An aspartate on one strand of the target offers both its backbone and its side chain for hydrogen bonding. It belongs to a putative glyoxalase/bleomycin resistance protein from Aliivibrio, and from it the site stretches across a largely hydrophobic helical surface bordered by charges. A 76-residue minibinder covers this site mainly with its first two helices.

Target sequence: MTQFEHANLTVPNIDAAIAFLLNAAPDFRIKADQNPEGKQRWVHIGNNTCYFALQEPHDSLTSIDNRKPYQNIAINHIGMIVENLDSIQNKLLSLGYEQNGDITQEKYGRRIYFYDKAHFEWELVEYNSEKEEERYYYE

Starting binder: QKYSDTTVKNMVRVFRLMLDELEEAEAPVDVAKETYERIAEYAEDNKGSKYYKDLEEVLERARGILEQARERAAAQ

Backbone model:
């Protein structure tokens, strides 16, 4: 069975991404965090089935302010399924994380977006059905 | 030890950031407890690291933050 195994992301700050992900995805763990001398730091963070490969921009002139979702040819969002969206939302808000916009309500699920502390955006998804024909039904 | 010393060193720094976030937010008991337990498990898994003393320091800090959260909850 083909599966998504990982996504490779350049983030503005690896530590901020890790702190966010450990709060938003309770089953995530650091798999490796290497800082080879003279090379860029890289991190793998995930669960038993998938992970993010994280690094920071190799060019120090790049910043989060230059990222323009839906305008550049790039990945806009990566959705992570969570078990209890209200619980995760409350936790992230209690820790001072900034939610981007309102919850998006769909027939069989909900989506919310949060910035990490370095302003990289993450998407969280909750489905209220296990049935394929319900999860991916769009009116 | 479960992870390399480099990984443990970097994780100590991330734990400090998470504890800073808990303190600044005056996080509730359940959130502070979850972080404390995560640090405790990590420290247990990495007793052989040359950064184990740093893990013990962040764990003790996490315990203090959890106690402060409990005191705030009791004062309500």
């Amino acid at each position: 069975m083909t599966q998504f195994e990982h996504a490779n992301l350049t983030v503005p700050n690896i530590d901020a991404a890790i702190a966010f992900l450990l709060n938003a995805a309770p089953d995530f763990r650091i798999k490796a965090d290497q800082n080879p001398e003279g090379k860029q730091r890289w991190v793998h963070i995930g669960n038993n089935t998938c992970y993010f490969a994280l690094q920071e921009p190799h060019d120090s002139l790049t910043s989060i302010d230059n990222r323009k979702p839906y305008q550049n040819i790039a990945i806009n969002h990566i959705g992570m399924i969570v078990e209890n969206l209200d619980s995760i939302q409350n936790k992230l808000l209690s820790l001072g994380y900034e939610q981007n916009g309102d919850i998006t309500q769909e027939k069989y699920g909900r989506r919310i977006y949060f910035y990490d502390k370095a302003h990289f955006e993450w998407e969280l998804v909750e489905y209220n059905s296990e049935k394929e024909e319900e999860r991916y039904y769009y009116e | 030890q479960k992870y390399s010393d480099t990984t443990v060193k970097n994780m100590v720094r991330v734990f400090r950031l998470m504890l800073d976030e808990l303190e600044e937010a005056e996080a509730p008991v359940d959130v502070a407890k979850e972080t404390y337990e995560r640090i405790a498990e990590y420290a247990e898994d990495n007793k052989g690291s040359k950064y184990y003393k740093d893990l013990e320091e962040v764990l003790e800090r996490a315990r203090g933050i959890l106690e402060q959260a409990r005191e705030r909850a009791a004062a309500q």

Nothing here is measured: the structures and all effects on binding are predictions. Every mutation is in the binder, and each variant is built on and compared with the baseline, the best design up to that point.

## Variant 1: positions 26 and 30

The p.Glu26Lys and p.Asp30Glu variant, set against the starting baseline, is a stronger predicted binder. Neither position, one in a loop and one in helix 2, holds a steady contact with the target before or after. Binder Thr7 gains a hydrogen bond to target Gln34, but the contacts do not reveal how the mutations help. Both carry forward.

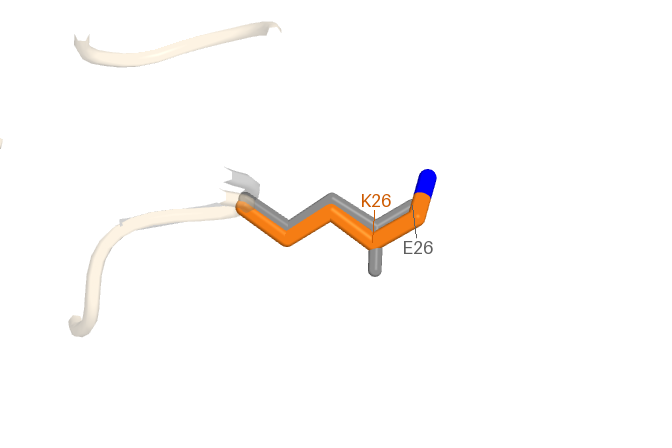
Close-up of p.Glu26Lys, with the old side chain gray and the new one orange; target residues, blue in other close-ups, are too distant to draw. In every panel, a dashed line is a polar contact in that particular model; only those that persist from model to model count as bonds in the text.

## Variant 2: positions 3 and 13

With p.Tyr3Phe and p.Arg13Lys, the modelled complex is less tight than the baseline. Removing the hydroxyl from Tyr3, in the binder's N-terminal loop, costs a hydrogen bond to the backbone of target Ile30 and leaves the ring against target Lys31. On helix 1, Lys13 keeps the arginine's salt bridge to target Asp15. Either mutation could be responsible, and neither is kept.

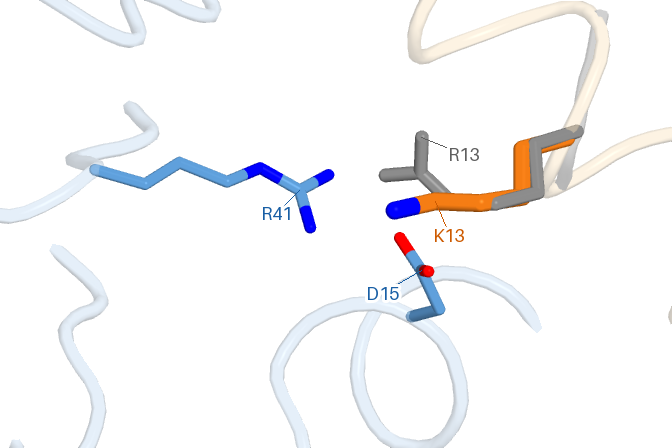
Close-up of p.Arg13Lys with target Asp15 and Arg41.

## Variant 3: position 34

Next is p.Glu34Asp, and predicted affinity is maintained. The shorter acid on helix 2 still forms a salt bridge with target Lys91, suggesting that the pair tolerates a change in reach. The baseline keeps its glutamate.

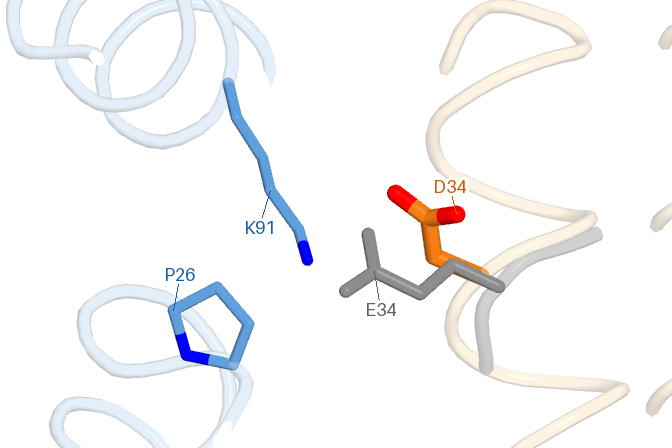
Close-up of p.Glu34Asp with target Pro26 and Lys91.

## Variant 4: positions 13 and 21

Carrying p.Arg13Gln and p.Glu21Met, both on helix 1, the binder is expected to bind worse than the baseline. Neutral Gln13 only grazes target Asp15, where arginine made a salt bridge. Met21 lies against target Tyr97 and Lys117 but lacks the glutamate's hydrogen bond to that tyrosine. Binder Thr7 also loses its bond to target Gln34. These polar losses plausibly add up, and the pair is dropped.

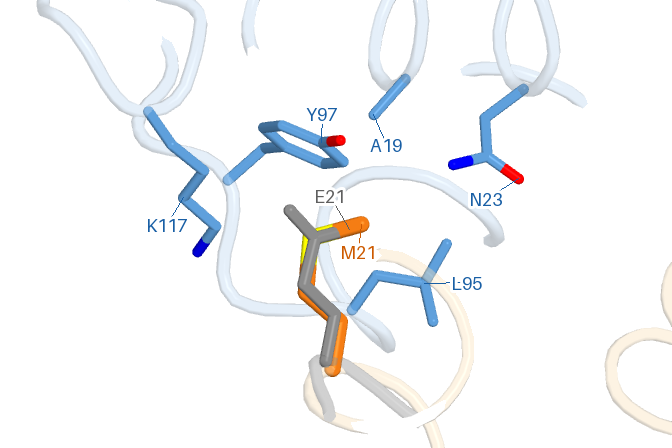
Close-up of p.Glu21Met with target residues including Tyr97 and Lys117.

## Variant 5: positions 3 and 17

Together, p.Tyr3Asp and p.Leu17Thr are predicted to leave the binder far less able to bind. Tyr3 bonded to the backbone of target Ile30, and Leu17 on helix 1 rested on target Asp15; neither replacement makes a lasting contact, perhaps because both are too short. Binder Ser4 and Thr7 also lose their hydrogen bonds to target Gln34. New packing elsewhere apparently cannot compensate, and the baseline stands.

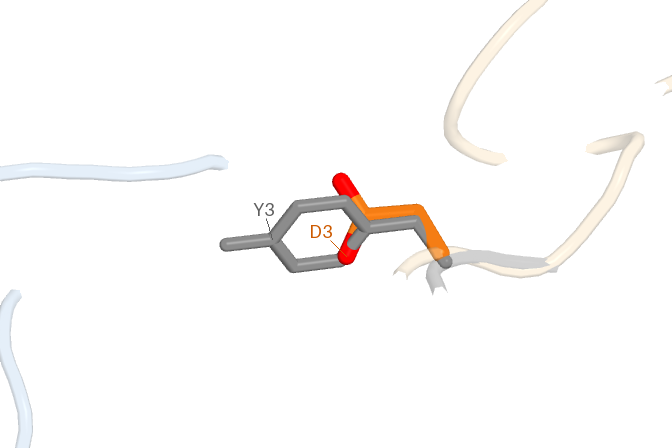
Close-up of p.Tyr3Asp, with the old binder laid onto the new pose and no target residue near enough to draw.

## Variant 6: position 34

The p.Glu34Leu variant is a far weaker predicted binder than the baseline. The salt bridge to target Lys91 gives way to a glancing touch, and binder Ser4 and Thr7 again release target Gln34. Since aspartate serves here and leucine does not, the negative charge is probably what counts. Glutamate stays.

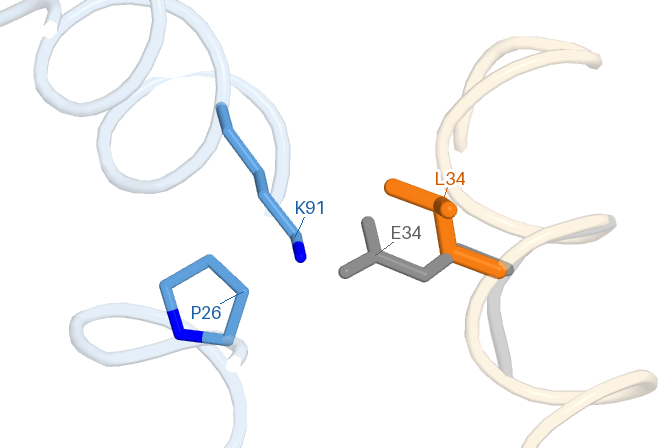
Close-up of p.Glu34Leu with target Pro26 and Lys91.

## Variant 7: positions 11 and 38

With p.Met11Leu and p.Arg38Met, the computed complex is tighter than the baseline. Leu11 on helix 1 settles against target Ile30, which the baseline's methionine only brushed. On helix 2, Arg38 hydrogen-bonded to the backbone of target Leu22 and Phe28 but sat near the positive target Arg29. Met38 gives up those bonds, stays against target Leu22 and removes the like charge, while binder Tyr42 gains packing against target Arg29. Better hydrophobic fit and reduced repulsion may both contribute, though their shares cannot be separated. Both mutations join the baseline.

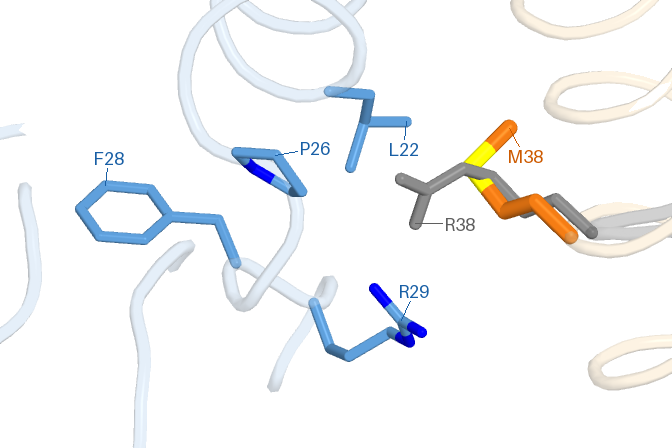
Close-up of p.Arg38Met with target Leu22, Pro26, Phe28 and Arg29.

## Variant 8: positions 22 and 27

Now come p.Leu22Ile and p.Ala27Met, and predicted affinity worsens. Binder Ile22, on helix 1, scarcely reaches target Leu95, where leucine sat firmly. In the following loop, Met27 spreads over target Lys91, Ser94 and Leu95, whereas alanine only skimmed the last. Yet neighbouring binder Pro28 loses its contact with target Ser94, so the added bulk may displace existing packing. Neither mutation is kept.

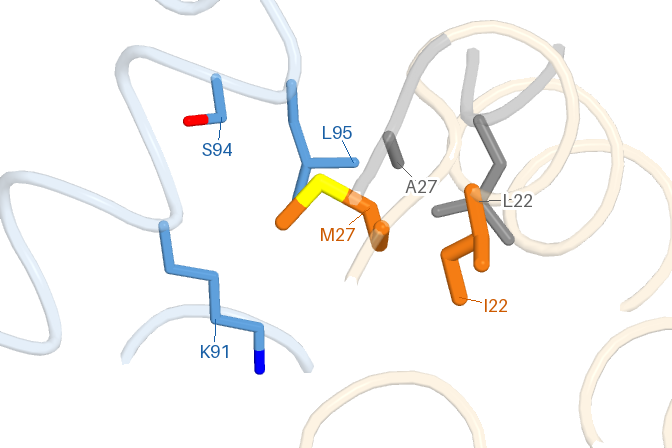
Close-up of p.Ala27Met and p.Leu22Ile with target Lys91, Ser94 and Leu95.

## Variant 9: position 13

Carrying p.Arg13Lys alone, the binder is predicted to bind worse than the baseline. This time lysine does not hold the salt bridge to target Asp15, and binder Leu22 slips off target Leu95. Arginine's longer reach and broad guanidinium group probably make it the more dependable partner, despite nearby target Arg41. Arginine is retained.

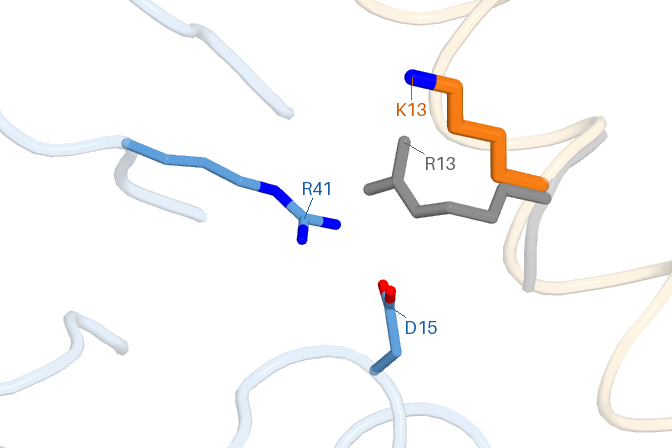
Close-up of p.Arg13Lys with target Asp15 and Arg41.

## Variant 10: position 58

The p.Val58Ala mutation is expected to leave the binder better able to bind. Neither residue at this helix 3 position makes a steady target contact, but binder Asn10 gains a hydrogen bond to target Asn35. A smaller side chain might let the helices settle differently, although the contacts do not establish that. Ala58 enters the baseline.

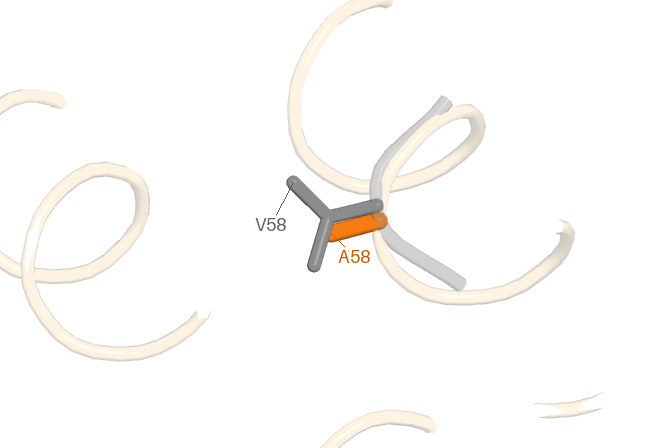
Close-up of p.Val58Ala, with no target residue near enough to draw.

## Variant 11: positions 13 and 18

The p.Arg13Ile and p.Met18Ile variant, set against the baseline, is a far weaker predicted binder. Ile13 cannot form the salt bridge to target Asp15. Met18 on helix 1 spanned target Ala19 and Leu22, whereas isoleucine reaches only the alanine. Losing a charge pair and hydrophobic cover together probably explains the large drop, and both mutations are discarded.

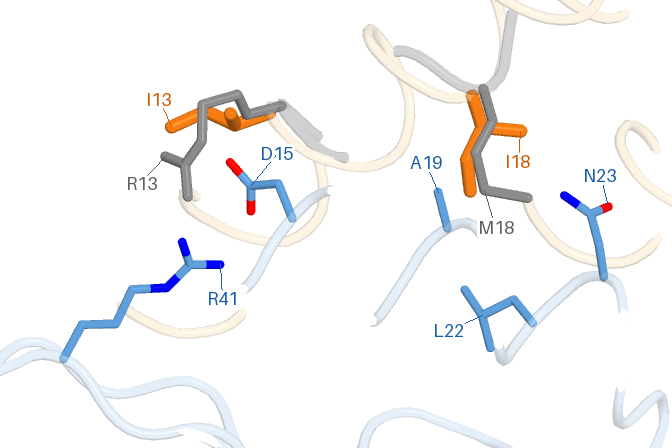
Close-up of p.Met18Ile and p.Arg13Ile with target residues including Asp15, Ala19 and Leu22.

## Variant 12: positions 3 and 7

With p.Tyr3Glu and p.Thr7Ala, the modelled complex is about as tight as the baseline. Glu3 trades the tyrosine's contacts with target Ile30 and Lys31 for a salt bridge to target Arg29. Ala7, early in helix 1, loses the threonine's hydrogen bonds to target Asp33 and Gln34. The new charge pair may offset those losses, but neither mutation is tested alone. The baseline is unchanged.

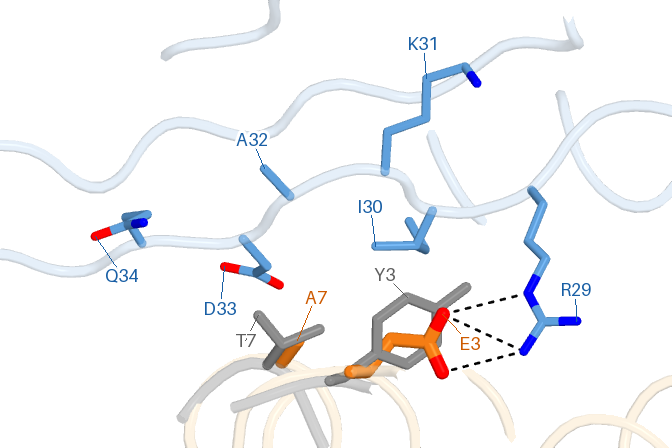
Close-up of p.Thr7Ala and p.Tyr3Glu with target Arg29 through Gln34.

## Variant 13: positions 14 and 53

Here the mutations are p.Val14Ala and p.Lys53Glu, and predicted affinity falls sharply. Val14, midway along helix 1, nestled among target Asp15, Ile18 and Ala19; alanine merely brushes the isoleucine. Position 53 on helix 3 has no stable target contact in either form. Lost packing is the likelier cause, though an indirect effect of the charge reversal remains possible. Neither carries forward.

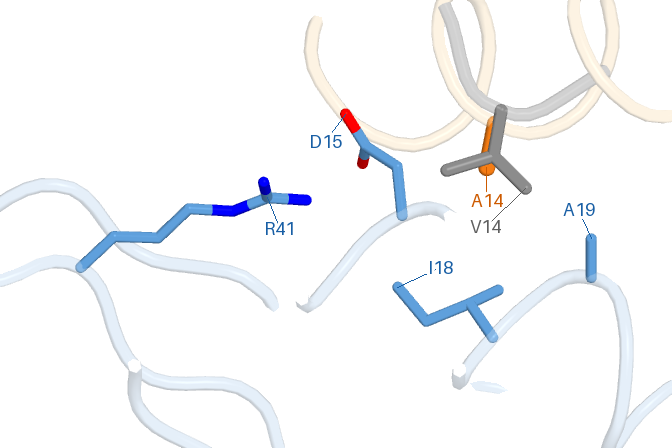
Close-up of p.Val14Ala with target Asp15, Ile18, Ala19 and Arg41.

## Variant 14: positions 18 and 42

Carrying p.Met18Val and p.Tyr42Met, the binder is computed to bind far worse than the baseline. Valine, like isoleucine earlier, reaches target Ala19 but misses target Leu22. On helix 2, Met42 loses the tyrosine's hydrogen bond to the backbone of target Ile30 and most of its contact with target Arg29. Short, branched residues seem ill suited to binder position 18, although each comes with a second mutation. The baseline stands.

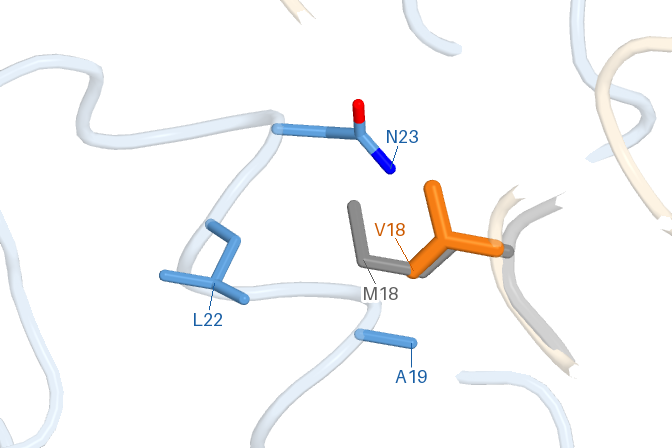
Close-up of p.Met18Val with target Ala19, Leu22 and Asn23.

## Variant 15: position 41

The p.Glu41Asp mutation is predicted to leave the binder about as able to bind as before. Shortening this helix 2 acid breaks its salt bridge to target Arg29, so that pair seems to contribute little. Glutamate remains in the baseline.

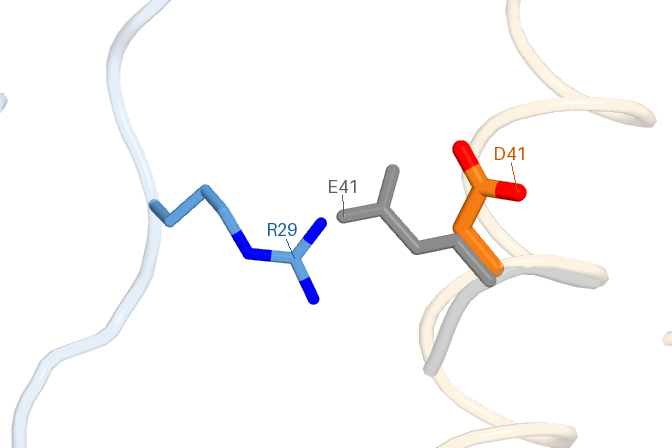
Close-up of p.Glu41Asp with target Arg29.

## Variant 16: position 22

The p.Leu22Phe variant is a far weaker predicted binder than the baseline. Phenylalanine rests on target Leu95 as leucine did, so the contacts do not explain the fall. Taken with the isoleucine variant, it hints that shape matters here beyond hydrophobicity. Leucine stays.

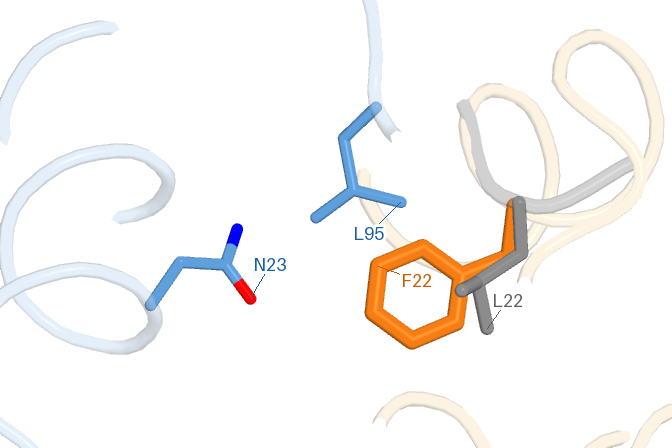
Close-up of p.Leu22Phe with target Asn23 and Leu95.

## Variant 17: position 27

With p.Ala27Trp, the modelled complex is less tight than the baseline. Alanine lightly touched target Leu95, while the large indole finds no stable partner. As the methionine variant also suggests, this loop seems to gain nothing from bulk, and alanine is retained.

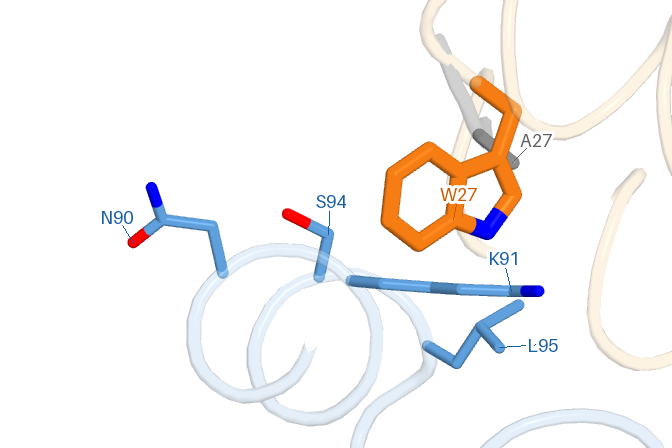
Close-up of p.Ala27Trp with target Asn90, Lys91, Ser94 and Leu95.

## Variant 18: positions 10 and 11

The mutations are p.Asn10Asp and p.Leu11Lys, and predicted affinity worsens greatly. In the baseline, Asn10 on helix 1 hydrogen-bonds to target Asp33 and Asn35, and Leu11 lightly touches target Ile30. The variant cannot be placed on the target with confidence, so its contacts are unknown. An acid facing an acid and a charge beside a hydrophobic residue are both plausible liabilities. Neither is kept.

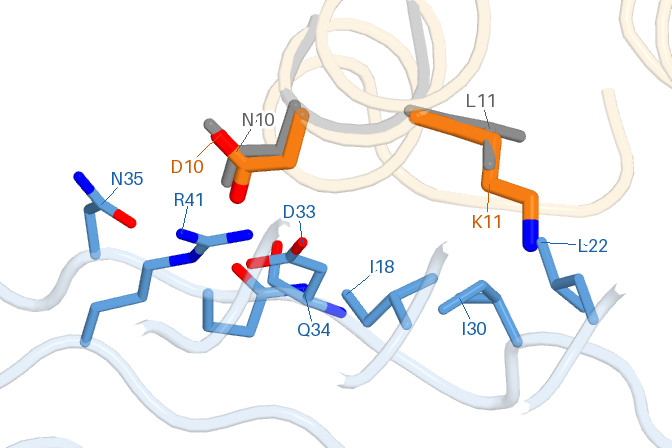
Close-up of p.Asn10Asp and p.Leu11Lys laid onto the earlier design's pose, with target residues including Ile30, Asp33 and Asn35.

## What this target wants

The best design carries p.Met11Leu, p.Glu26Lys, p.Asp30Glu, p.Arg38Met and p.Val58Ala. It is predicted to bind far better than the starting binder, with a confidently modelled interface.

Final binder: QKYSDTTVKNLVRVFRLMLDELEEAKAPVEVAKETYEMIAEYAEDNKGSKYYKDLEEALERARGILEQARERAAAQ

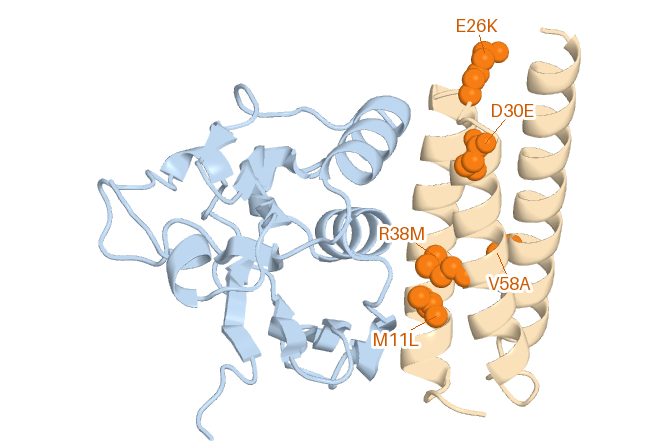
The final complex, with the target pale blue, the binder pale orange and side chains that differ from the start shown as orange spheres.

The predictions favor a closely fitted hydrophobic face on helix 1: valine at binder position 14 against target Ile18 and Ala19, methionine at 18 reaching target Leu22, and leucine at 22 on target Leu95. Leucine at binder position 11 and methionine at 38 are favored as a pair, which also removes a positive charge near target Arg29.

Around this face, the clearest preferences are arginine at binder position 13 for target Asp15 and an acid of either length at 34 for target Lys91. Binder Asn10, Glu21 and Tyr42 supply hydrogen bonds and Leu17 adds packing, though their value is inferred only from paired mutations. Binder positions 3, 7 and 41 tolerate some changes, and positions without direct contact, such as 58, can still improve predicted binding.

The predictions argue against shrinking the central hydrophobic side chains, adding bulk at binder positions 22 or 27, replacing Arg13 even with lysine, removing the charge at 34, or introducing charges at 10 and 11 together.